Tuning a nanobody against a DUF1257 protein

The target is a DUF1257 domain-containing protein from Richelia intracellularis, and the sequence used here may be just one domain of it. The binder is a 125-residue nanobody.

Target sequence: MSHFSTLRTKITDSEILTSSLNDLGIPVLINEDVRGYNGQHVCADIVAVLEGEYDLGWSRNADGSFDLIADLWGVAKKHNQTELINSINQKYAVNKTLKEVKQRGLQDANIKLVLK

Starting nanobody: QVQLVESGGGSVQAGGSLRLSCAASGKTDKINLVGWFRQAPGKEREGVAALSVVFGSTYYADSVKGRFTVSLDNAKNTVYLQMNSLKPEDTALYYCAASRYYRKDYLSPSSYEYWGQGTQVTVSA

The predicted pose of the binder on its target:
Amino acid sequence: MSHFSTLRTKITDSEILTSSLNDLGIPVLINEDVRGYNGQHVCADIVAVLEGEYDLGWSRNADGSFDLIADLWGVAKKHNQTELINSINQKYAVNKTLKEVKQRGLQDANIKLVLK
Amino acid sequence: QVQLVESGGGSVQAGGSLRLSCAASGKTDKINLVGWFRQAPGKEREGVAALSVVFGSTYYADSVKGRFTVSLDNAKNTVYLQMNSLKPEDTALYYCAASRYYRKDYLSPSSYEYWGQGTQVTVSA
């Protein structure tokens, strides 16, 4: 039985994900192995390189969303995995919202100019 | 496991141009971040320019923005720094750096794991 879990996420933007990981001080590898139990590994599109011997990975699905791929039991040895994953998701959501607000602000400004 | 060798340094008068080259060898297929740094005598090493290989974005120190251009030739495993409108304060030992890791703090030396030995650039008034 694999020690890797696969969890669906709402993440769709790889550049925002990598930037968010860096905002948390986490180094990122691209198209690399996620470290798991007993030297096991799985390749992922985006890898968060954690302190210790275990990583988090994300791989894009056909629908454009990312799955989280990790040996979460192993990650839990050095990290509070729930708090870590929540922090990543929260940073991603904030950064995505900031990008959307910029885009919406530009659209709103253009609409005001036209209606004047 | 990555070796970086800079070339193209030399002496030039203010207002002149130089193009630095950094040849990479070894396990270069996994490099995600490349950069140029410089160190003048008595000063700390400072970031000059960087390039994210995966995203293609370029980054520059304010002091060189508009004058310097970083680029990458993947086929030759070579990073370039085109330096135009050179000033005496650009005089320094220039280093090439690379990393497997993508790190957003791309002008910080701590973001890089591989370094060349440097090439001297001297700009006279």

The target's site spans a helix (S14, E15, T18, S19, N22), a loop (I26, P27) and the stretch from V28 to E32, which is mostly strand, with I46 and V49 nearby. Numbering is sequential along each chain, with no antibody scheme applied. Every structure and effect here comes from prediction, with nothing measured in a lab. Each trial mutates the best nanobody so far, called the incumbent.

1. What does Y101L do? Y101, in the binder's CDR3 loop, rests against target P27 and L29. Result: predicted affinity is much higher, and this becomes the incumbent. L101 touches only L29, while binder Y102 gains contact with target I30 and binder Y106 hydrogen-bonds to target N22. Binder K104 loses its salt bridge to target D23. The compact leucine may suit the hydrophobic L29 and let the loop settle differently.

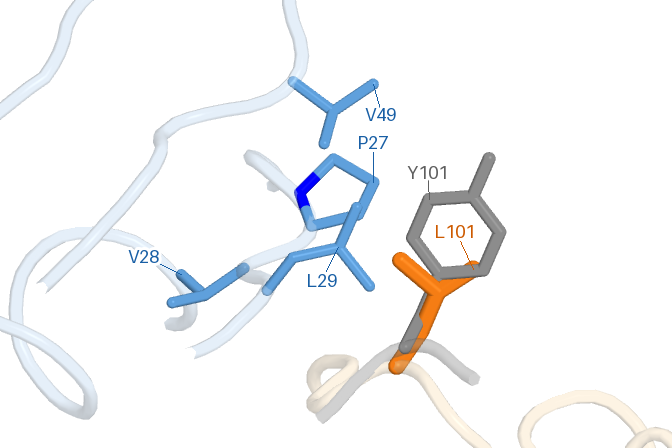
Y101L near target P27, V28, L29 and V49, with the old side chain gray, the new one orange and the target blue, as in all close-ups. Each close-up shows one of several predicted models, with close polar atoms joined by dashes; some don't hold up in repeat predictions, and the text doesn't count them.

2. How about F55D/R100S/Y102L? F55, in CDR2, lies on target S14, E15 and T18. In CDR3, R100 grazes target V28 and L29, while Y102 contacts T18 and I30 and makes backbone hydrogen bonds to N22 and V28. Result: the variant is predicted to bind far worse, with no reliable pose. Removing two aromatic rings and putting an acid near target E15 could both hurt.

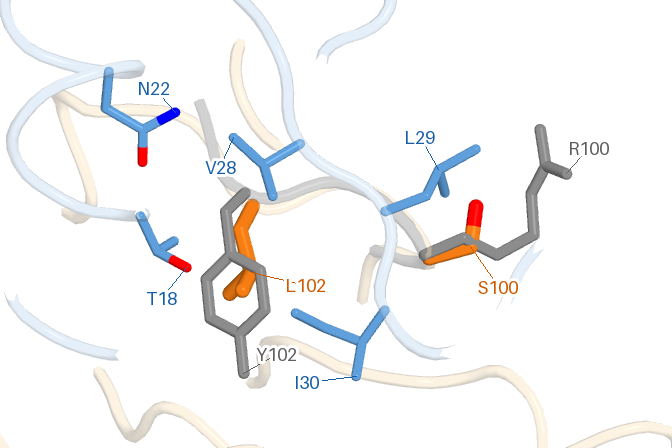
Y102L and R100S overlaid on the incumbent's pose, near target T18, N22, V28, L29 and I30.

3. What happens with V34L/F55Y? V34, in CDR1, has no lasting target contact, and F55 sits on the target helix. Result: the pair is predicted to impair binding. Y55 adds hydrogen bonds to target T18 and the S14 backbone, but binder K30 loses its salt bridge to target E32, and binder S57 its hydrogen bond to E15. L34 still makes no steady contact, so any effect it has is probably indirect.

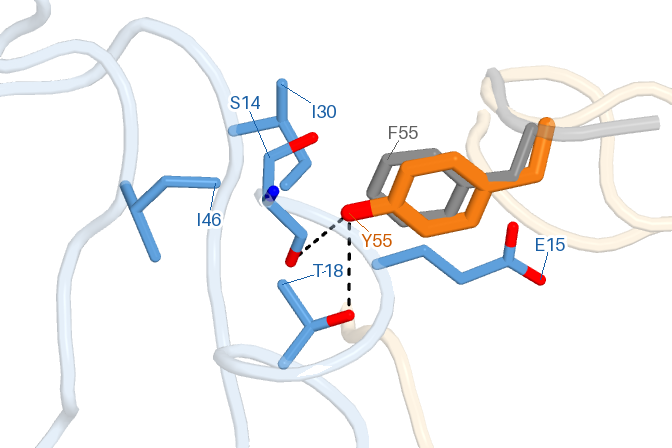
F55Y beside target S14, E15, T18, I30 and I46.

4. And F55H/R103K? F55 covers the target helix, and R103, in CDR3, leans on target P27. Result: predicted affinity is far lower, and the model cannot place the binder confidently. Histidine's smaller, more polar ring may cover the helix poorly, though this trial cannot separate the two mutations.

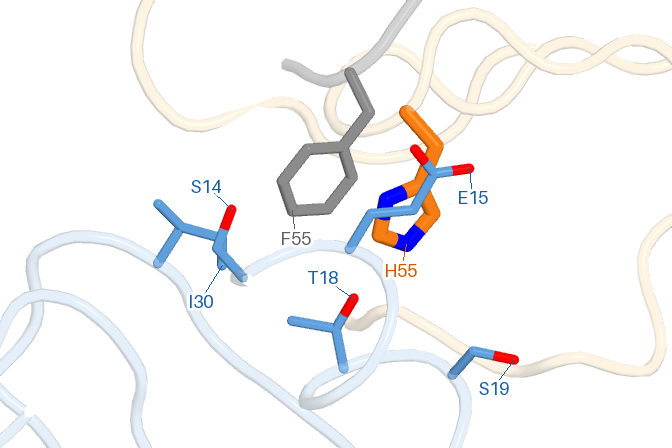
F55H near target S14, E15, T18, S19 and I30.

5. What about K30H/F55Y/Y106H? Besides the helix contact at F55, this alters K30 in CDR1, which pairs with target E32, and Y106 in CDR3, which touches and hydrogen-bonds to target N22. Result: the trio is predicted to be very harmful, leaving no dependable pose. The mostly neutral histidine is a doubtful substitute for lysine's charge, and it lacks tyrosine's reach.

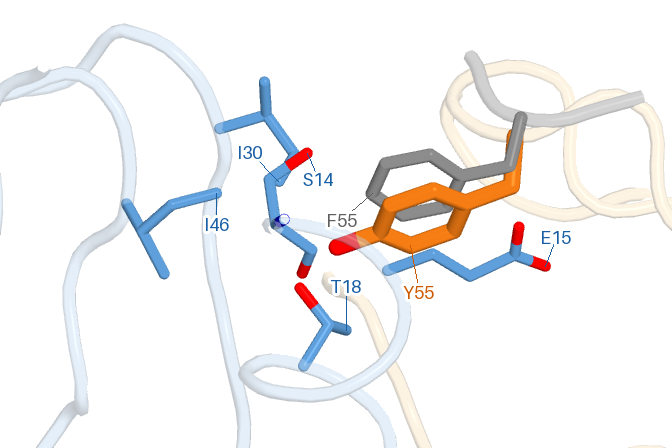
F55Y overlaid on the incumbent's pose, near target S14, E15, T18, I30 and I46.

6. How does F55L/Y59V fare? Both sit in CDR2, where F55 meets the target helix and Y59 just brushes its E15. Result: this design is predicted to bind much worse, and its placement is uncertain. F55 has more contact to lose, which makes it the likelier cause.

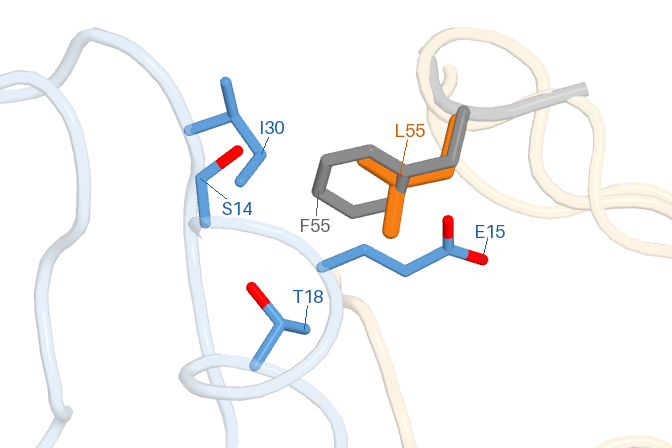
F55L overlaid on the incumbent's pose, near target S14, E15, T18 and I30.

7. What comes of F55Y/Y106T? F55 contacts target S14, E15 and T18, and Y106 holds N22 farther along the same helix. Result: predicted affinity is lower. Y55 again hydrogen-bonds to S14 and T18, and binder K104 regains its salt bridge to target D23, but T106 has no steady contact. Threonine is probably too short to reach N22.

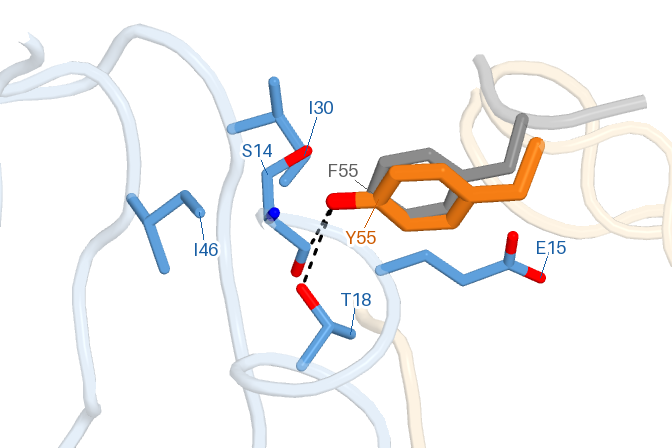
F55Y with target S14, E15, T18, I30 and I46.

8. What is the effect of K30S/N32T/R103S? These three binder residues touch target E32, I30 and P27, respectively. Result: the set is predicted to be harmful. T32 keeps the I30 contact, but S30 only skims E32, and S103 leaves P27 and barely reaches N22. Binder F55 also slips off target T18. The short serines plausibly cost both the salt bridge and the packing on proline.

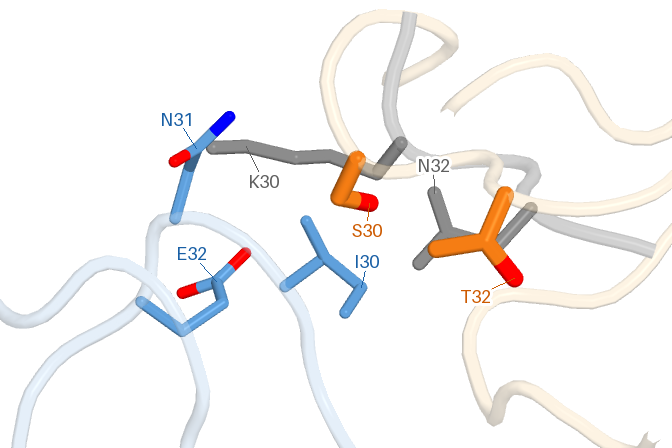
K30S and N32T near target I30, N31 and E32.

9. What does F55L do alone? It replaces the ring that lies across target S14, E15 and T18. Result: the mutation is predicted to impair binding severely, and no convincing pose emerges. This could account for trial 6 without Y59V. Hydrophobicity alone seems insufficient here, perhaps because the helix needs a broad, flat partner.

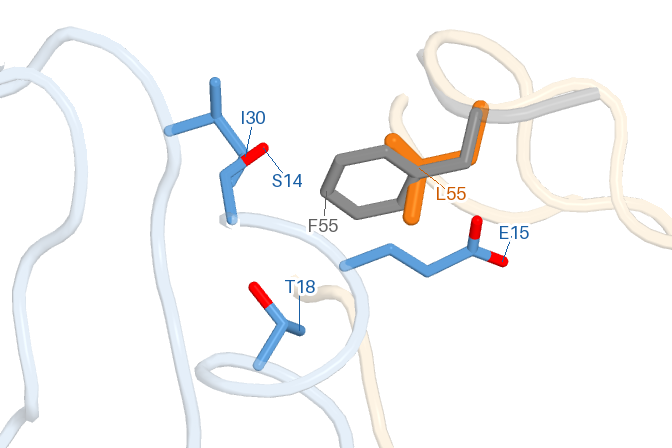
F55L alone, overlaid on the incumbent's pose, near target S14, E15, T18 and I30.

10. How about S52L/F55Y? S52, in CDR2, has no persistent target contact, while F55 rests on the helix. Result: the variant is predicted to bind better and becomes the incumbent. Y55 keeps the ring's packing and hydrogen-bonds to target T18 and the S14 backbone, and L52 lightly touches E15. Those bonds also form in trials 3 and 7, where predicted affinity falls, so the accompanying mutation evidently matters. Neither change can be credited alone.

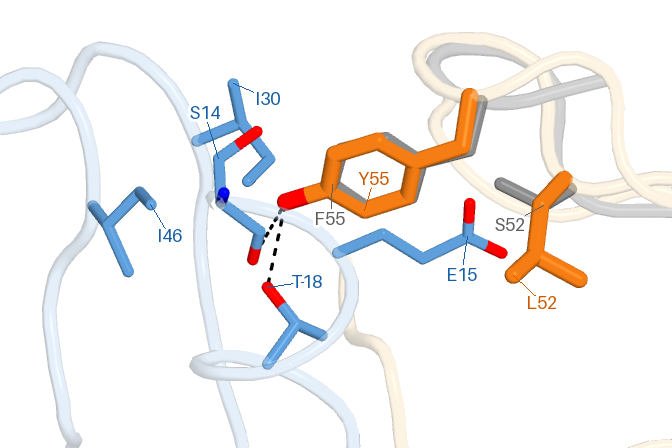
F55Y and S52L near target S14, E15, T18, I30 and I46.

11. What happens with V54T/S57T/K104G? In CDR2, V54 contacts target I30 and S57 hydrogen-bonds to E15. In CDR3, K104 lies against target N22 and D23. Result: the combination is predicted to be helpful, and all three mutations are carried forward. Both threonines preserve the old contacts, while G104 only grazes N22. The contacts do not explain the gain, though glycine might let CDR3 bend more comfortably.

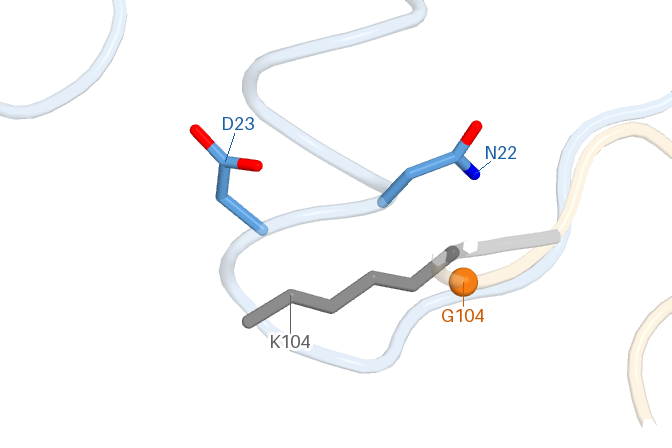
K104G beside target N22 and D23.

12. And T54I/T57N/G104S? At the same positions, T54 touches target I30, T57 bonds to E15, and G104 brushes N22. Result: predicted affinity is much lower, with no trustworthy pose. Each replacement is larger, so crowding is possible. Position 104 has already accommodated lysine, however, so size alone is an unlikely problem there.

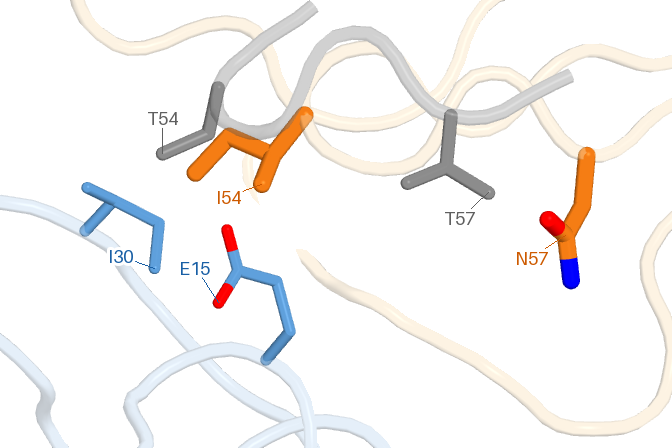
T54I and T57N near target E15 and I30.

13. What does N32D/L101N do? Binder N32 and L101 sit on I30 and L29, adjacent hydrophobic residues of the target strand. Result: the pair is predicted to be strongly harmful. The nanobody adopts a different pose, in which neither new residue holds a target contact. A charge and a polar amide probably suit this greasy patch poorly, and D32 may also repel target E32.

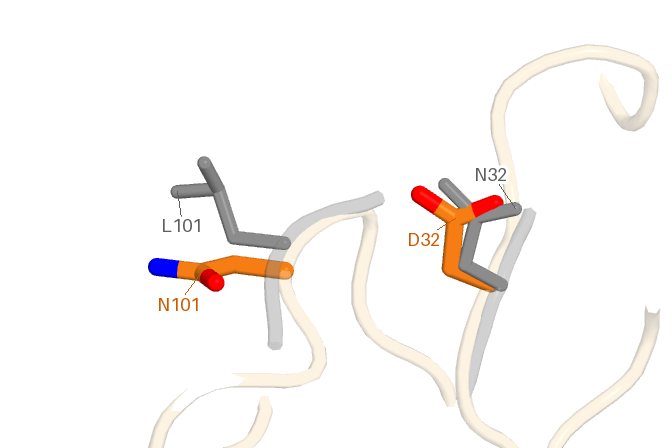
L101N and N32D, with the incumbent laid onto the variant's pose and no target residue near enough to draw.

14. What about Y55G? Y55 covers target S14, E15 and T18 and hydrogen-bonds to two of them. Result: the mutant is predicted to bind far worse and cannot be docked with confidence. Glycine removes both ring and hydroxyl, presumably leaving the helix uncovered.

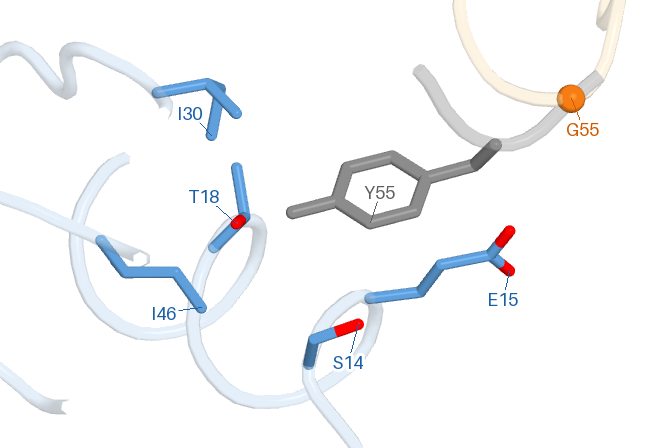
Y55G near target S14, E15, T18, I30 and I46.

15. How does R103K fare alone? R103 rests on target P27. Result: the swap is predicted to be harmless, with no clear gain, so the incumbent stays. K103 also lies on P27, suggesting that either long side chain will serve. This points to F55H as the problem in trial 4, although the background has since changed.

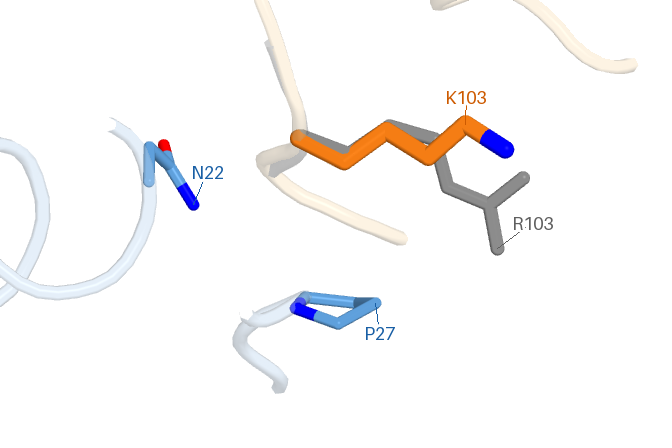
R103K beside target N22 and P27.

16. What comes of K30Y/Y55K? K30 forms the salt bridge with target E32, and Y55 is bonded to the target helix. Result: predicted affinity drops sharply, and the model finds no credible pose. The exchange removes a charge pair and a well-seated ring together, and either loss could contribute.

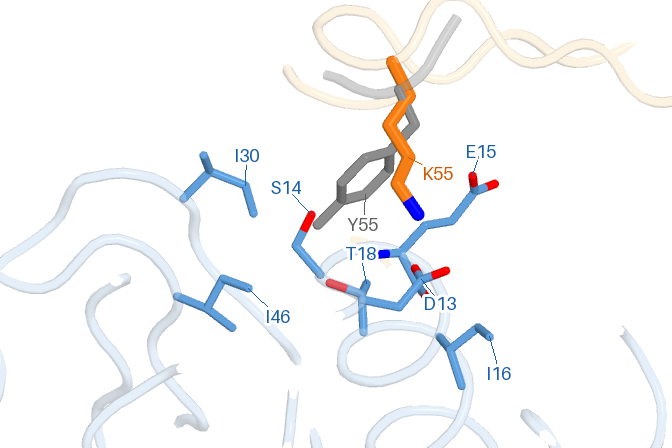
Y55K overlaid on the incumbent's pose, near target D13, S14, E15, I16, T18, I30 and I46.

17. What is the effect of Y55R? Y55 packs against a stretch of target helix that includes the acidic E15. Result: the mutation is predicted to impair binding greatly, and the pose is unresolved. Arginine could in principle pair with E15, but that apparently cannot replace the fit of an aromatic ring.

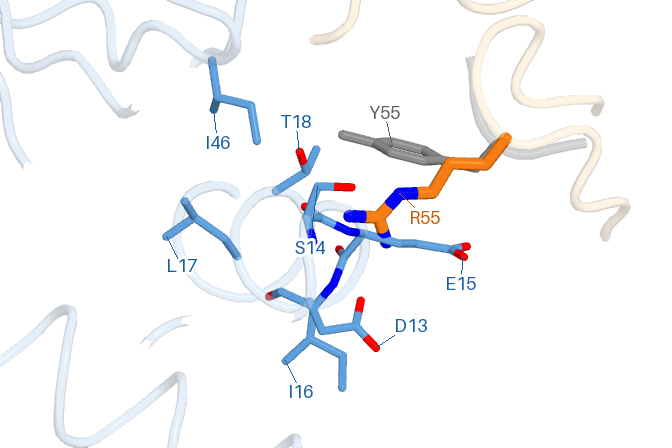
Y55R overlaid on the incumbent's pose, near target D13 through T18 and I46.

18. What does Y102D do? Y102 spans target T18 and I30, while its backbone bonds to N22 and V28. Result: the design is predicted to bind worse. D102 keeps the backbone pairing with V28 and hydrogen-bonds to N22, but no longer covers T18 or I30. Binder K30 loses its salt bridge, and binder T54 its contact with I30. The backbone may hold the loop in place while the ring fills the space between helix and strand.

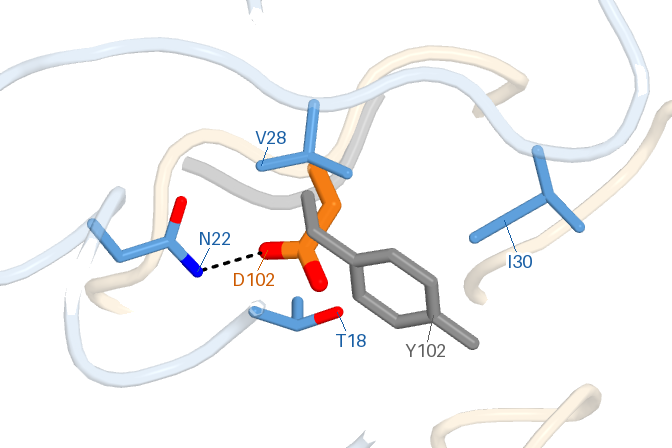
Y102D among target T18, N22, V28 and I30.

The overall best is the design from trial 11, carrying S52L/V54T/F55Y/S57T/Y101L/K104G. Its interface is modelled with confidence, and it is predicted to bind far better than the starting nanobody.

Final sequence: QVQLVESGGGSVQAGGSLRLSCAASGKTDKINLVGWFRQAPGKEREGVAALLVTYGTTYYADSVKGRFTVSLDNAKNTVYLQMNSLKPEDTALYYCAASRLYRGDYLSPSSYEYWGQGTQVTVSA

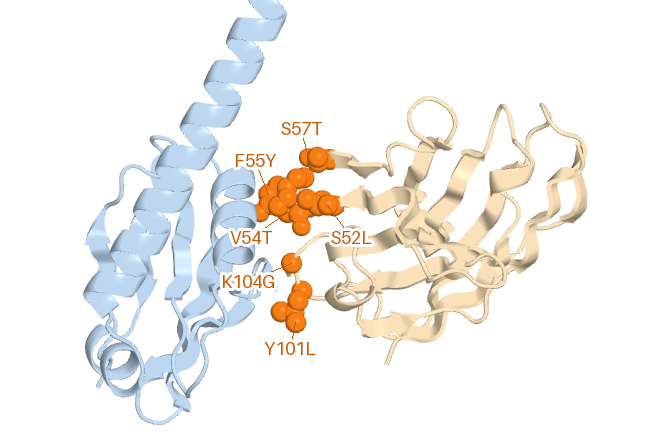
The final complex, with the target pale blue, the binder pale orange and the side chains that differ from the start as orange spheres.

So what does this target want? On its helix, the predictions favor phenylalanine or tyrosine at binder position 55, with tyrosine adding hydrogen bonds to target S14 and T18. They also favor a small hydroxyl side chain at 57 for target E15, and tyrosine at 106 for target N22. Along the strand, they favor leucine at 101 against target L29, tyrosine at 102 bridging T18 and I30, and compact, uncharged residues at 32 and 54 beside I30. At the edges, the best design keeps lysine at 30 for target E32, and either arginine or lysine at 103 can cover target P27.

The clearest thing to avoid is losing the ring at 55, where leucine, glycine and arginine are each predicted to be very harmful. Aspartate at 102 is also disfavored. On weaker evidence from combined mutations, so are an acid at 32, a polar residue at 101, and shorter side chains at 30, 103 and 106.